# Mutations in an antibody Fv against a STAS domain-containing protein

The target was a STAS domain-containing protein: MTEIHSHVLDPGRNRNGEDPLVPFLLGARHMPVAISARDVLRLDAHRLQILLVAQRQWQAEELPFTLSDITESFRAGLERLGLPATQFDRENAEPGPASGPENGKEALQ

The starting Fv, with heavy (HC) and light (LC) chains each numbered sequentially: VH: QVQLVQSGAEVKKPGASVKVSCKAFGYTFTDSVIHWVRQAPGQGLEWVGWILINHPWIRYAQKFQGRVTMTRDTSISTAYMELSRLRSDDTAVYYCARSLSGHWGTLASWGQGTMVTVSS VL: DIQMTQSPSSVSASVGDRVTIACQASQYIEDLLNWYQQRPGKAPQLLIYAASTLHSGVPSRFSGSGSGTDFTLTINSLQPEDFATYYCQQGLKGRLTFGGGTKLEIK

Co-folded model of the target and the binder:
Amino acid sequence: MTEIHSHVLDPGRNRNGEDPLVPFLLGARHMPVAISARDVLRLDAHRLQILLVAQRQWQAEELPFTLSDITESFRAGLERLGLPATQFDRENAEPGPASGPENGKEALQ
Amino acid sequence: QVQLVQSGAEVKKPGASVKVSCKAFGYTFTDSVIHWVRQAPGQGLEWVGWILINHPWIRYAQKFQGRVTMTRDTSISTAYMELSRLRSDDTAVYYCARSLSGHWGTLASWGQGTMVTVSS
Amino acid sequence: DIQMTQSPSSVSASVGDRVTIACQASQYIEDLLNWYQQRPGKAPQLLIYAASTLHSGVPSRFSGSGSGTDFTLTINSLQPEDFATYYCQQGLKGRLTFGGGTKLEIK
């Protein structure tokens, strides 16, 4: 049983325009969140906007928001849309030092 | 059914460090948020911080930033809290607590507490 | 930080009485308010979470109410085992804050 909400982004939006990312984020309010981009084939502007709003909201709530498994295609998409390729590489604004699980031997997903 | 068992009482001099352990039984440790809370004699509860076991996230209360370090060892299901540069007002019982499932900020399972006494 | 103000700081009551304890947050915390009981010499135990939901095994004589900034714990028909200290606690914005506690003593 996990104390953190996890989600894997779909390769692209579903055909009805509804993004399962939105209901996931709504259900994860006030919780740490981990999102994986490992299945994303092409970054689209709609999901990027949702991710940016979420990053800002979790920052304001001082809770962890992580995006992992970011591909080179995803990073190229960020730059094409005018954002740093590193936009999601840092955790939100209350950084502890990068002193996480290395002290406890390992990080698990 | 969830049990958290803490290390024994410690007596320290000012300026020293203390490391308290919290061993978990009866659940998968790697899926947990562990909080640390202290209580000075005759006083209320004070949150020290939390550590997520599955991710490299740690949050310390601002009062303890720079003096506290939280770590874990998943191979023995144990979380640790180390407090450095101790002073007499750090004398307290230190508790570890595990969050309620789906409620990271709700402390459902508590260890028995570890008394840390700081005296000259 | 969000401050939690608990009142009264102590209360004397008899078995069978109804007791009400108040908790105020310094800002809006939705229903992210928990109540704990601490008997002398023991670790705290969760009573109520999400303002009004009883934790598993907690007797129905305990109830919680409120949202936003004003919260109440009520104990109906006080029992001998209820003489303890009670704490409210909030968990908004990735940090926890406890109220100062309310000591419930036998009259």

All structures and binding effects here are computed estimates that would need confirming by experiment.

## HC Ile53Met

In the model, HC Ile53Met appeared to leave the Fv no better or worse at binding. Neither side chain at this CDR-H2 position made steady contact with the target. The pose shifted and HC Trp57 lost its hydrogen bond to target Glu91, at no evident cost. The starting design remained the parent sequence.

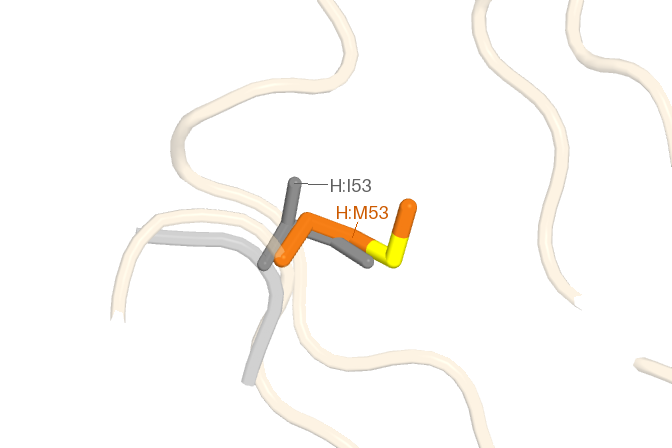
HC Ile53Met, with the old side chain gray and the new orange; target residues, blue in close-ups, are too distant to appear here. Throughout, dashed lines are the polar contacts of just the one model drawn; the description keeps to bonds found in a majority of the models.

## HC Arg98Lys

HC Arg98Lys seemed neutral for predicted binding. The CDR-H3 arginine had formed a salt bridge with target Glu3, whereas lysine found no lasting partner. That suggested the bridge contributed little, and the parent sequence was kept.

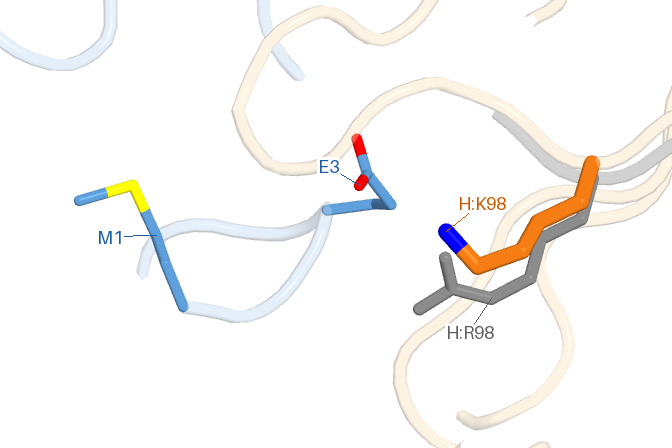
HC Arg98Lys beside target Met1 and Glu3.

## HC Trp57Leu

The HC Trp57Leu variant looked like a worse binder than the parent sequence in the prediction. The CDR-H2 tryptophan had lain against target Pro64 and Thr66 and hydrogen-bonded to Glu91. The variant could not be placed reliably, but leucine presumably failed to replace the broad indole surface.

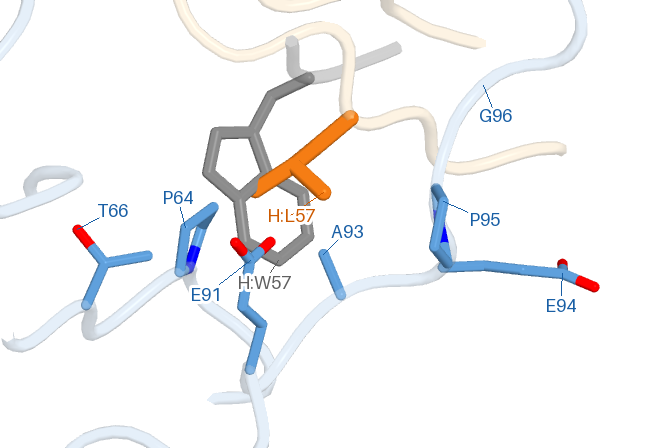
HC Trp57Leu with nearby target residues, including Pro64, Thr66 and Glu91.

## HC His55Tyr/His103Tyr

Following HC His55Tyr/His103Tyr, the target was expected to be bound about as well as by the parent sequence. In CDR-H2, Tyr55 kept the histidine's contact with target Ile4 and also reached Ala34. In CDR-H3, His103 had grazed target Glu3 and Met31, and tyrosine grazed only Met31. HC Val33 and Arg98 gained contacts with target Glu3, but these additions brought no net benefit, and the pair was not retained.

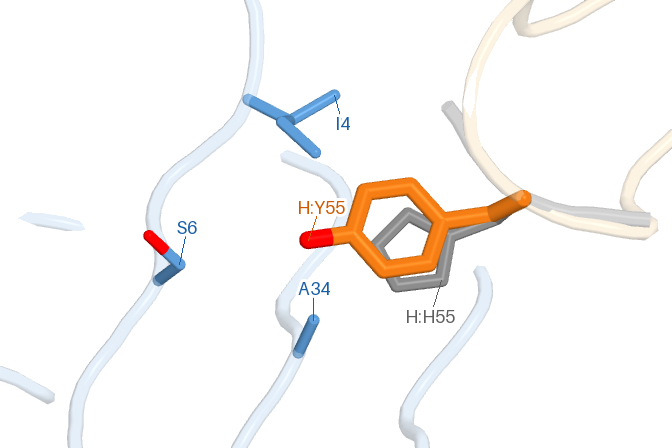
HC His55Tyr with target Ile4, Ser6 and Ala34, the old binder superimposed on the new pose.

## LC Arg95Ser

Taken alone, LC Arg95Ser gave a variant predicted to bind more tightly than the parent sequence. The CDR-L3 arginine had formed salt bridges with target Glu62 and Glu94. Serine instead hydrogen-bonded to Glu62 through both its backbone and its hydroxyl.

As the pose shifted, LC Leu92 settled against target Glu61 and LC Lys93 moved from target Glu61 to Glu62. Target His30 lost its packing with LC Glu30 and its backbone hydrogen bond with HC Trp104. A small polar residue probably let the loop seat better against this acidic stretch. The mutation was carried forward.

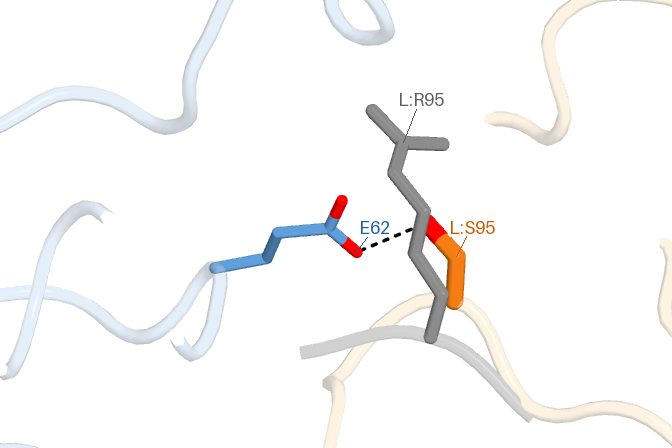
LC Arg95Ser with target Glu62, the old binder superimposed on the new pose.

## HC Trp104Val

In the model, HC Trp104Val appeared to leave the Fv worse at binding. The CDR-H3 tryptophan had rested on target Pro32 and Leu63. Valine met target Met31 instead, in an altered pose where HC Ser101 no longer packed against target Met1. A short, branched side chain probably could not span the hydrophobic patch that the ring had covered.

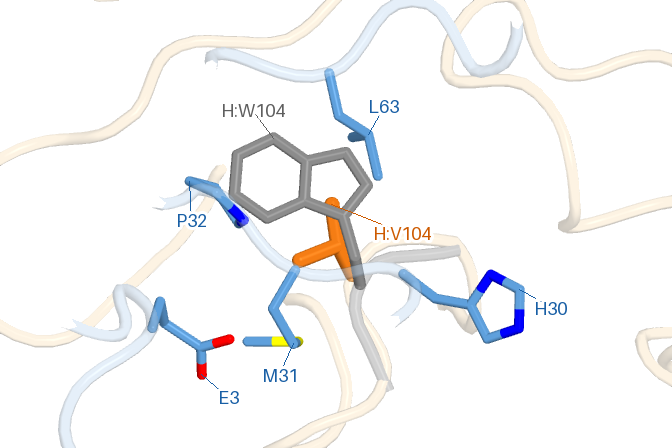
HC Trp104Val with target Glu3, His30, Met31, Pro32 and Leu63, the old binder superimposed on the new pose.

## HC Gly102Leu

HC Gly102Leu seemed to hurt predicted binding badly. This CDR-H3 glycine had only brushed target Met31, and the leucine variant gave no trustworthy structure. So light a contact could hardly explain the loss; there may have been no room for a side chain, or the loop may have needed glycine's backbone freedom.

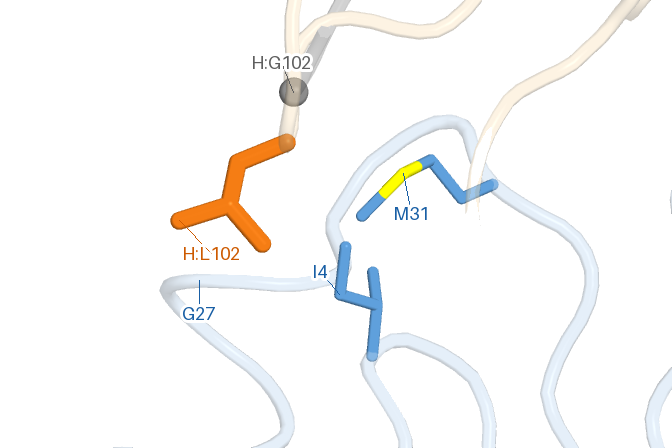
HC Gly102Leu with target Ile4, Gly27 and Met31.

## HC Asp31Asn

The HC Asp31Asn variant was modelled as neither a better nor a worse binder than the parent sequence. The CDR-H1 aspartate had skimmed target Met1, Thr2 and Glu3, and asparagine still skimmed Met1 and Glu3. The charge seemed dispensable, though aspartate stayed.

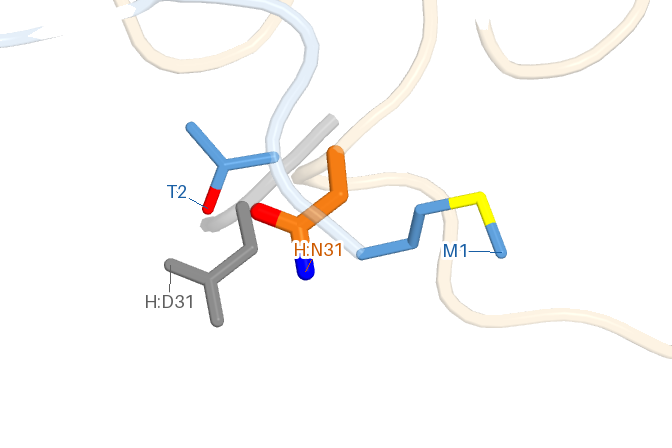
HC Asp31Asn beside target Met1 and Thr2.

## HC Asp31Leu/Pro56Ser

Following HC Asp31Leu/Pro56Ser, predicted binding fell far below that of the parent sequence. Both original residues had been peripheral, with HC Asp31 at the target's N-terminus and HC Pro56, in CDR-H2, just reaching target Arg90 and Gly104. The variant's binding mode was unresolved. Lost polarity or a loosened loop could have been responsible, but the two mutations could not be separated.

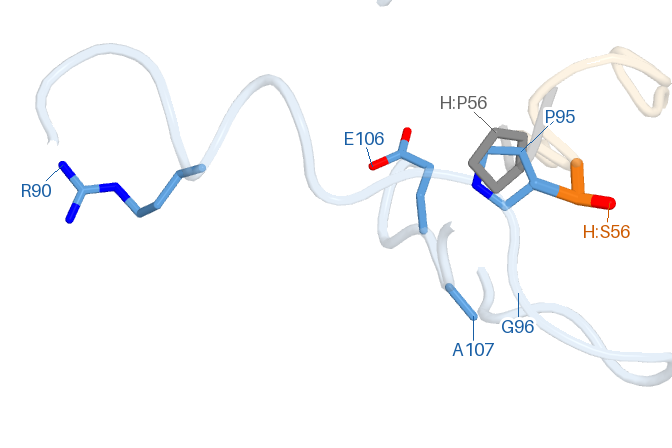
HC Pro56Ser with target Arg90, Pro95, Gly96, Glu106 and Ala107.

## HC Ser101Asp/LC Gly94Tyr

Taken together, HC Ser101Asp/LC Gly94Tyr gave a variant predicted to bind far less tightly than the parent sequence. Ser101 in CDR-H3 had packed against target Met1, while Gly94 in CDR-L3 had shared a main-chain hydrogen bond with target Glu61. No dependable pose emerged. Aspartate might have been repelled by target Glu3, or tyrosine might have crowded the paired backbones, but neither was tested alone.

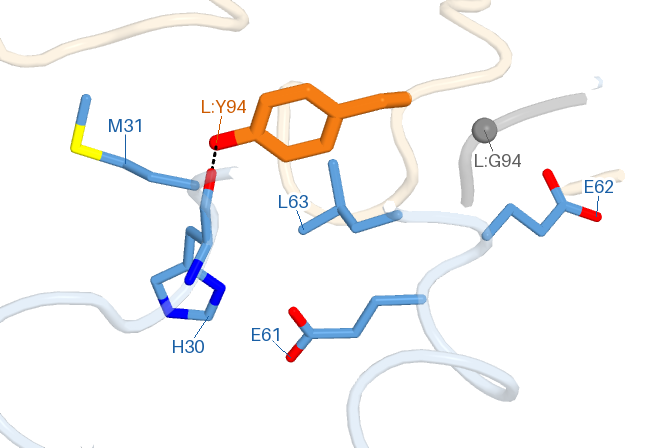
LC Gly94Tyr with target His30, Met31, Glu61, Glu62 and Leu63.

## HC Ser101Pro

In the model, HC Ser101Pro appeared to leave binding about where it was. The pose moved, and serine's packing against target Met1 gave way to glancing contacts with Met1 and Glu3. That packing was apparently not essential, but proline offered no advantage and was not kept.

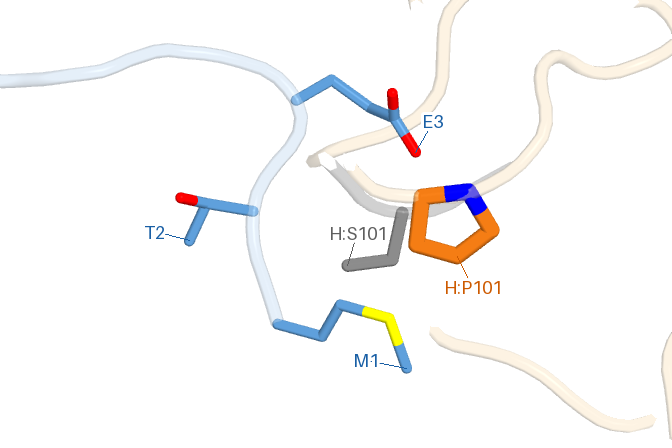
HC Ser101Pro beside target Met1, Thr2 and Glu3.

## LC Lys93Arg

LC Lys93Arg seemed to damage predicted binding severely. The CDR-L3 lysine had lain along target Glu62, and the arginine variant could not be positioned with confidence. Since the charge was preserved, the broader guanidinium group may have fitted poorly, although the contacts did not explain so large a drop.

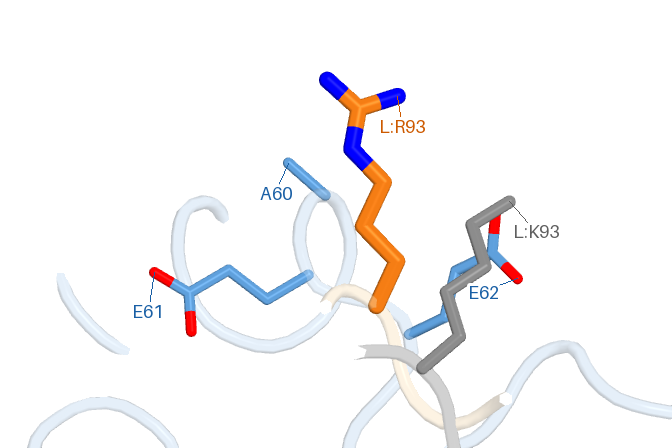
LC Lys93Arg with target Ala60, Glu61 and Glu62.

## HC Trp104Phe

The HC Trp104Phe variant looked like a better binder than the parent sequence in the prediction. Phenylalanine covered target Pro32 and Leu63 as tryptophan had, with a shift in pose, so its partners alone did not explain the gain. Set beside the valine result, this suggested that the patch suited an aromatic ring, with the smaller one fitting more comfortably. This variant became the parent sequence.

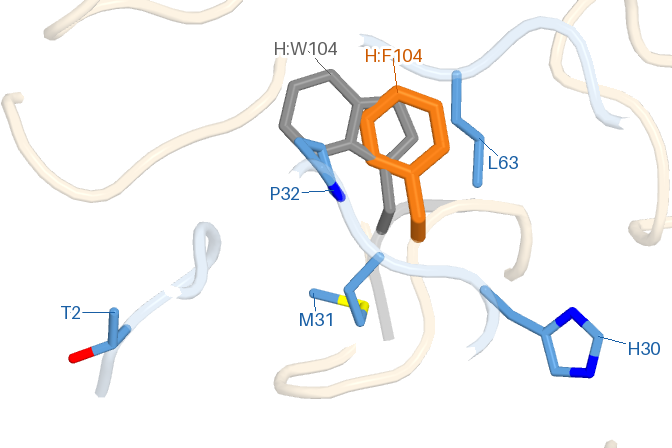
HC Trp104Phe with target Thr2, His30, Met31, Pro32 and Leu63.

## HC Ser32Asn

Following HC Ser32Asn, the target was expected to be held about as well as before. Both residues at this CDR-H1 position made only marginal contact with target Glu3. The pose shifted and HC Ser101 gained a hydrogen bond to the backbone of target Met1, without apparent benefit, so the parent sequence stood.

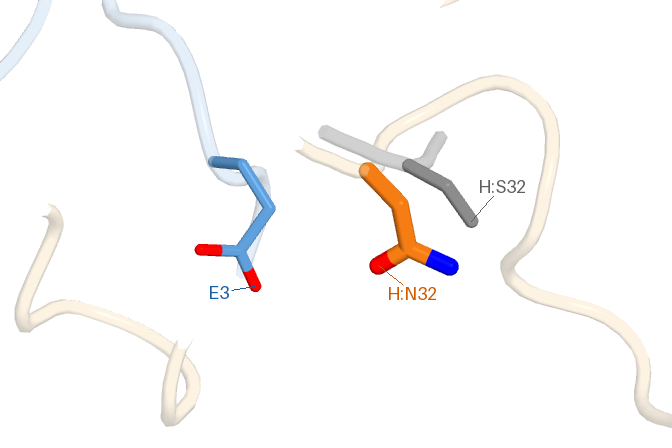
HC Ser32Asn beside target Glu3.

## HC Pro56Leu

On its own, HC Pro56Leu gave a variant predicted to bind about as tightly as the parent sequence. Proline had lightly touched target Arg90 and Lys105, while leucine made no consistent contact in the adjusted pose. Proline stayed but was evidently replaceable, so its loss alone seemed an unlikely explanation for HC Asp31Leu/Pro56Ser.

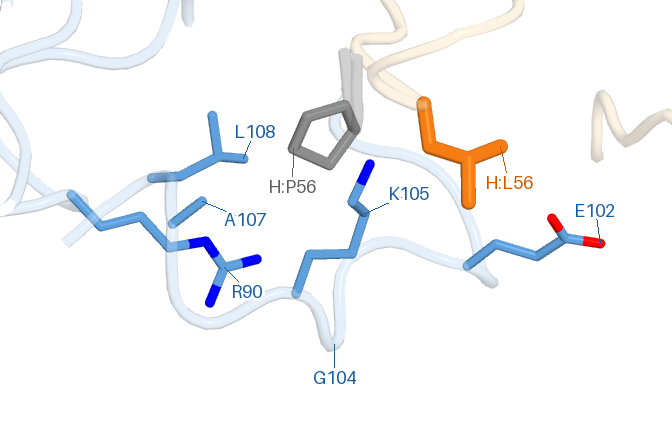
HC Pro56Leu with nearby target residues, including Arg90, Glu102 and Lys105.

## HC Leu52Ile/His55Val

In the model, HC Leu52Ile/His55Val appeared to leave the Fv better at binding. In CDR-H2, Leu52 had only grazed target Ile4 and Pro32, whereas isoleucine packed against both. HC Val55, conversely, kept little of the histidine's contact with target Ile4.

The pose shifted, HC Asp31 gained a hydrogen bond to the backbone of target Met1, and HC Ser101 traded its Met1 packing for a hydrogen bond to target Glu3. Isoleucine's branching may have matched the hydrophobic surface better, or valine may have made room; neither could be credited separately. Both were carried forward.

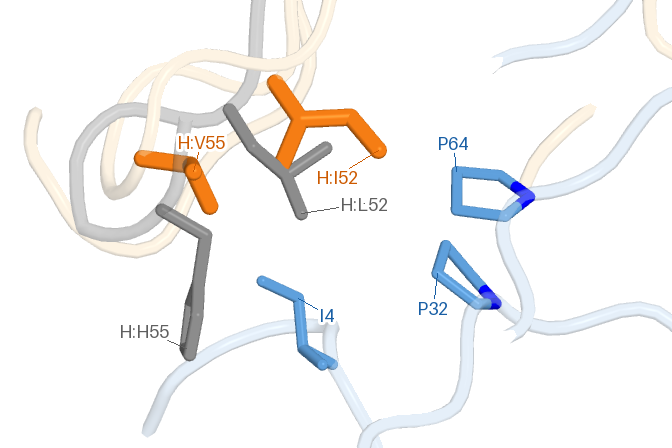
HC Leu52Ile/His55Val with target Ile4, Pro32 and Pro64.

## HC Ile52Trp

HC Ile52Trp seemed to weaken predicted binding greatly. Tryptophan kept the contact with target Pro32 but lost Ile4. In the shifted pose, HC Trp57 also came off target Ile4, HC Val33 came off target Glu3, and HC Ser101 replaced HC Asp31 in bonding to the backbone of target Met1. The indole was probably too bulky, displacing its neighbours from the target's N-terminus, and it was not kept.

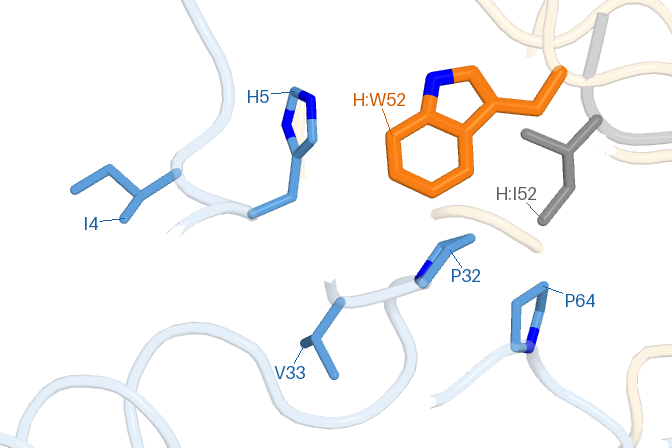
HC Ile52Trp with target Ile4, His5, Pro32, Val33 and Pro64.

## The resulting design and the target's preferences

The best design combined LC Arg95Ser with HC Leu52Ile/His55Val/Trp104Phe. It was predicted to bind far better than the start, with a confidently modelled interface.

Its sequence: VH: QVQLVQSGAEVKKPGASVKVSCKAFGYTFTDSVIHWVRQAPGQGLEWVGWIIINVPWIRYAQKFQGRVTMTRDTSISTAYMELSRLRSDDTAVYYCARSLSGHFGTLASWGQGTMVTVSS VL: DIQMTQSPSSVSASVGDRVTIACQASQYIEDLLNWYQQRPGKAPQLLIYAASTLHSGVPSRFSGSGSGTDFTLTINSLQPEDFATYYCQQGLKGSLTFGGGTKLEIK

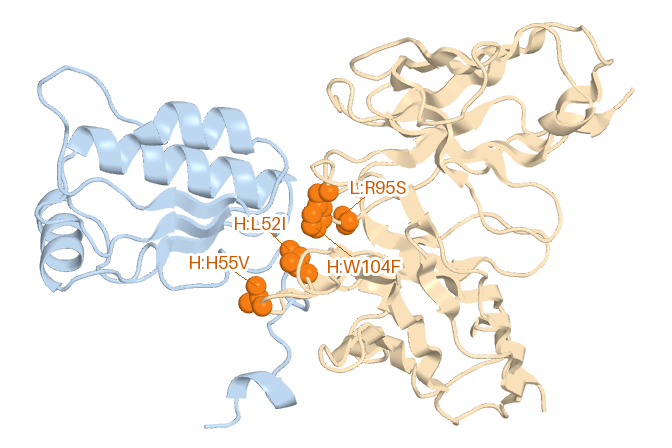
The whole final complex, with the target pale blue, the binder pale orange and the side chains that differ from the start as orange spheres.

The predictions favored well-fitted hydrophobic side chains over the target's Ile4, Pro32, Leu63 and Pro64. That meant phenylalanine at HC 104, tryptophan at HC 57, and isoleucine at HC 52 paired with valine at HC 55. At target Glu61 and Glu62, they favored a small hydrogen-bonding serine at LC 95 and lysine at LC 93, flanking the backbone bond from LC Gly94.

Around this core, HC Asp31, Ser101 and Gly102 hydrogen-bonded to the target's N-terminus. HC Trp50 met target Pro64, and LC Glu30 engaged target Arg29 and His30, though neither binder position was varied.

The predictions argued against large side chains at HC 52 and 102, aliphatic replacements for the rings at HC 57 and 104, and arginine at LC 93 or 95. Even beside the target's acidic residues, fit appeared to matter more than salt bridges.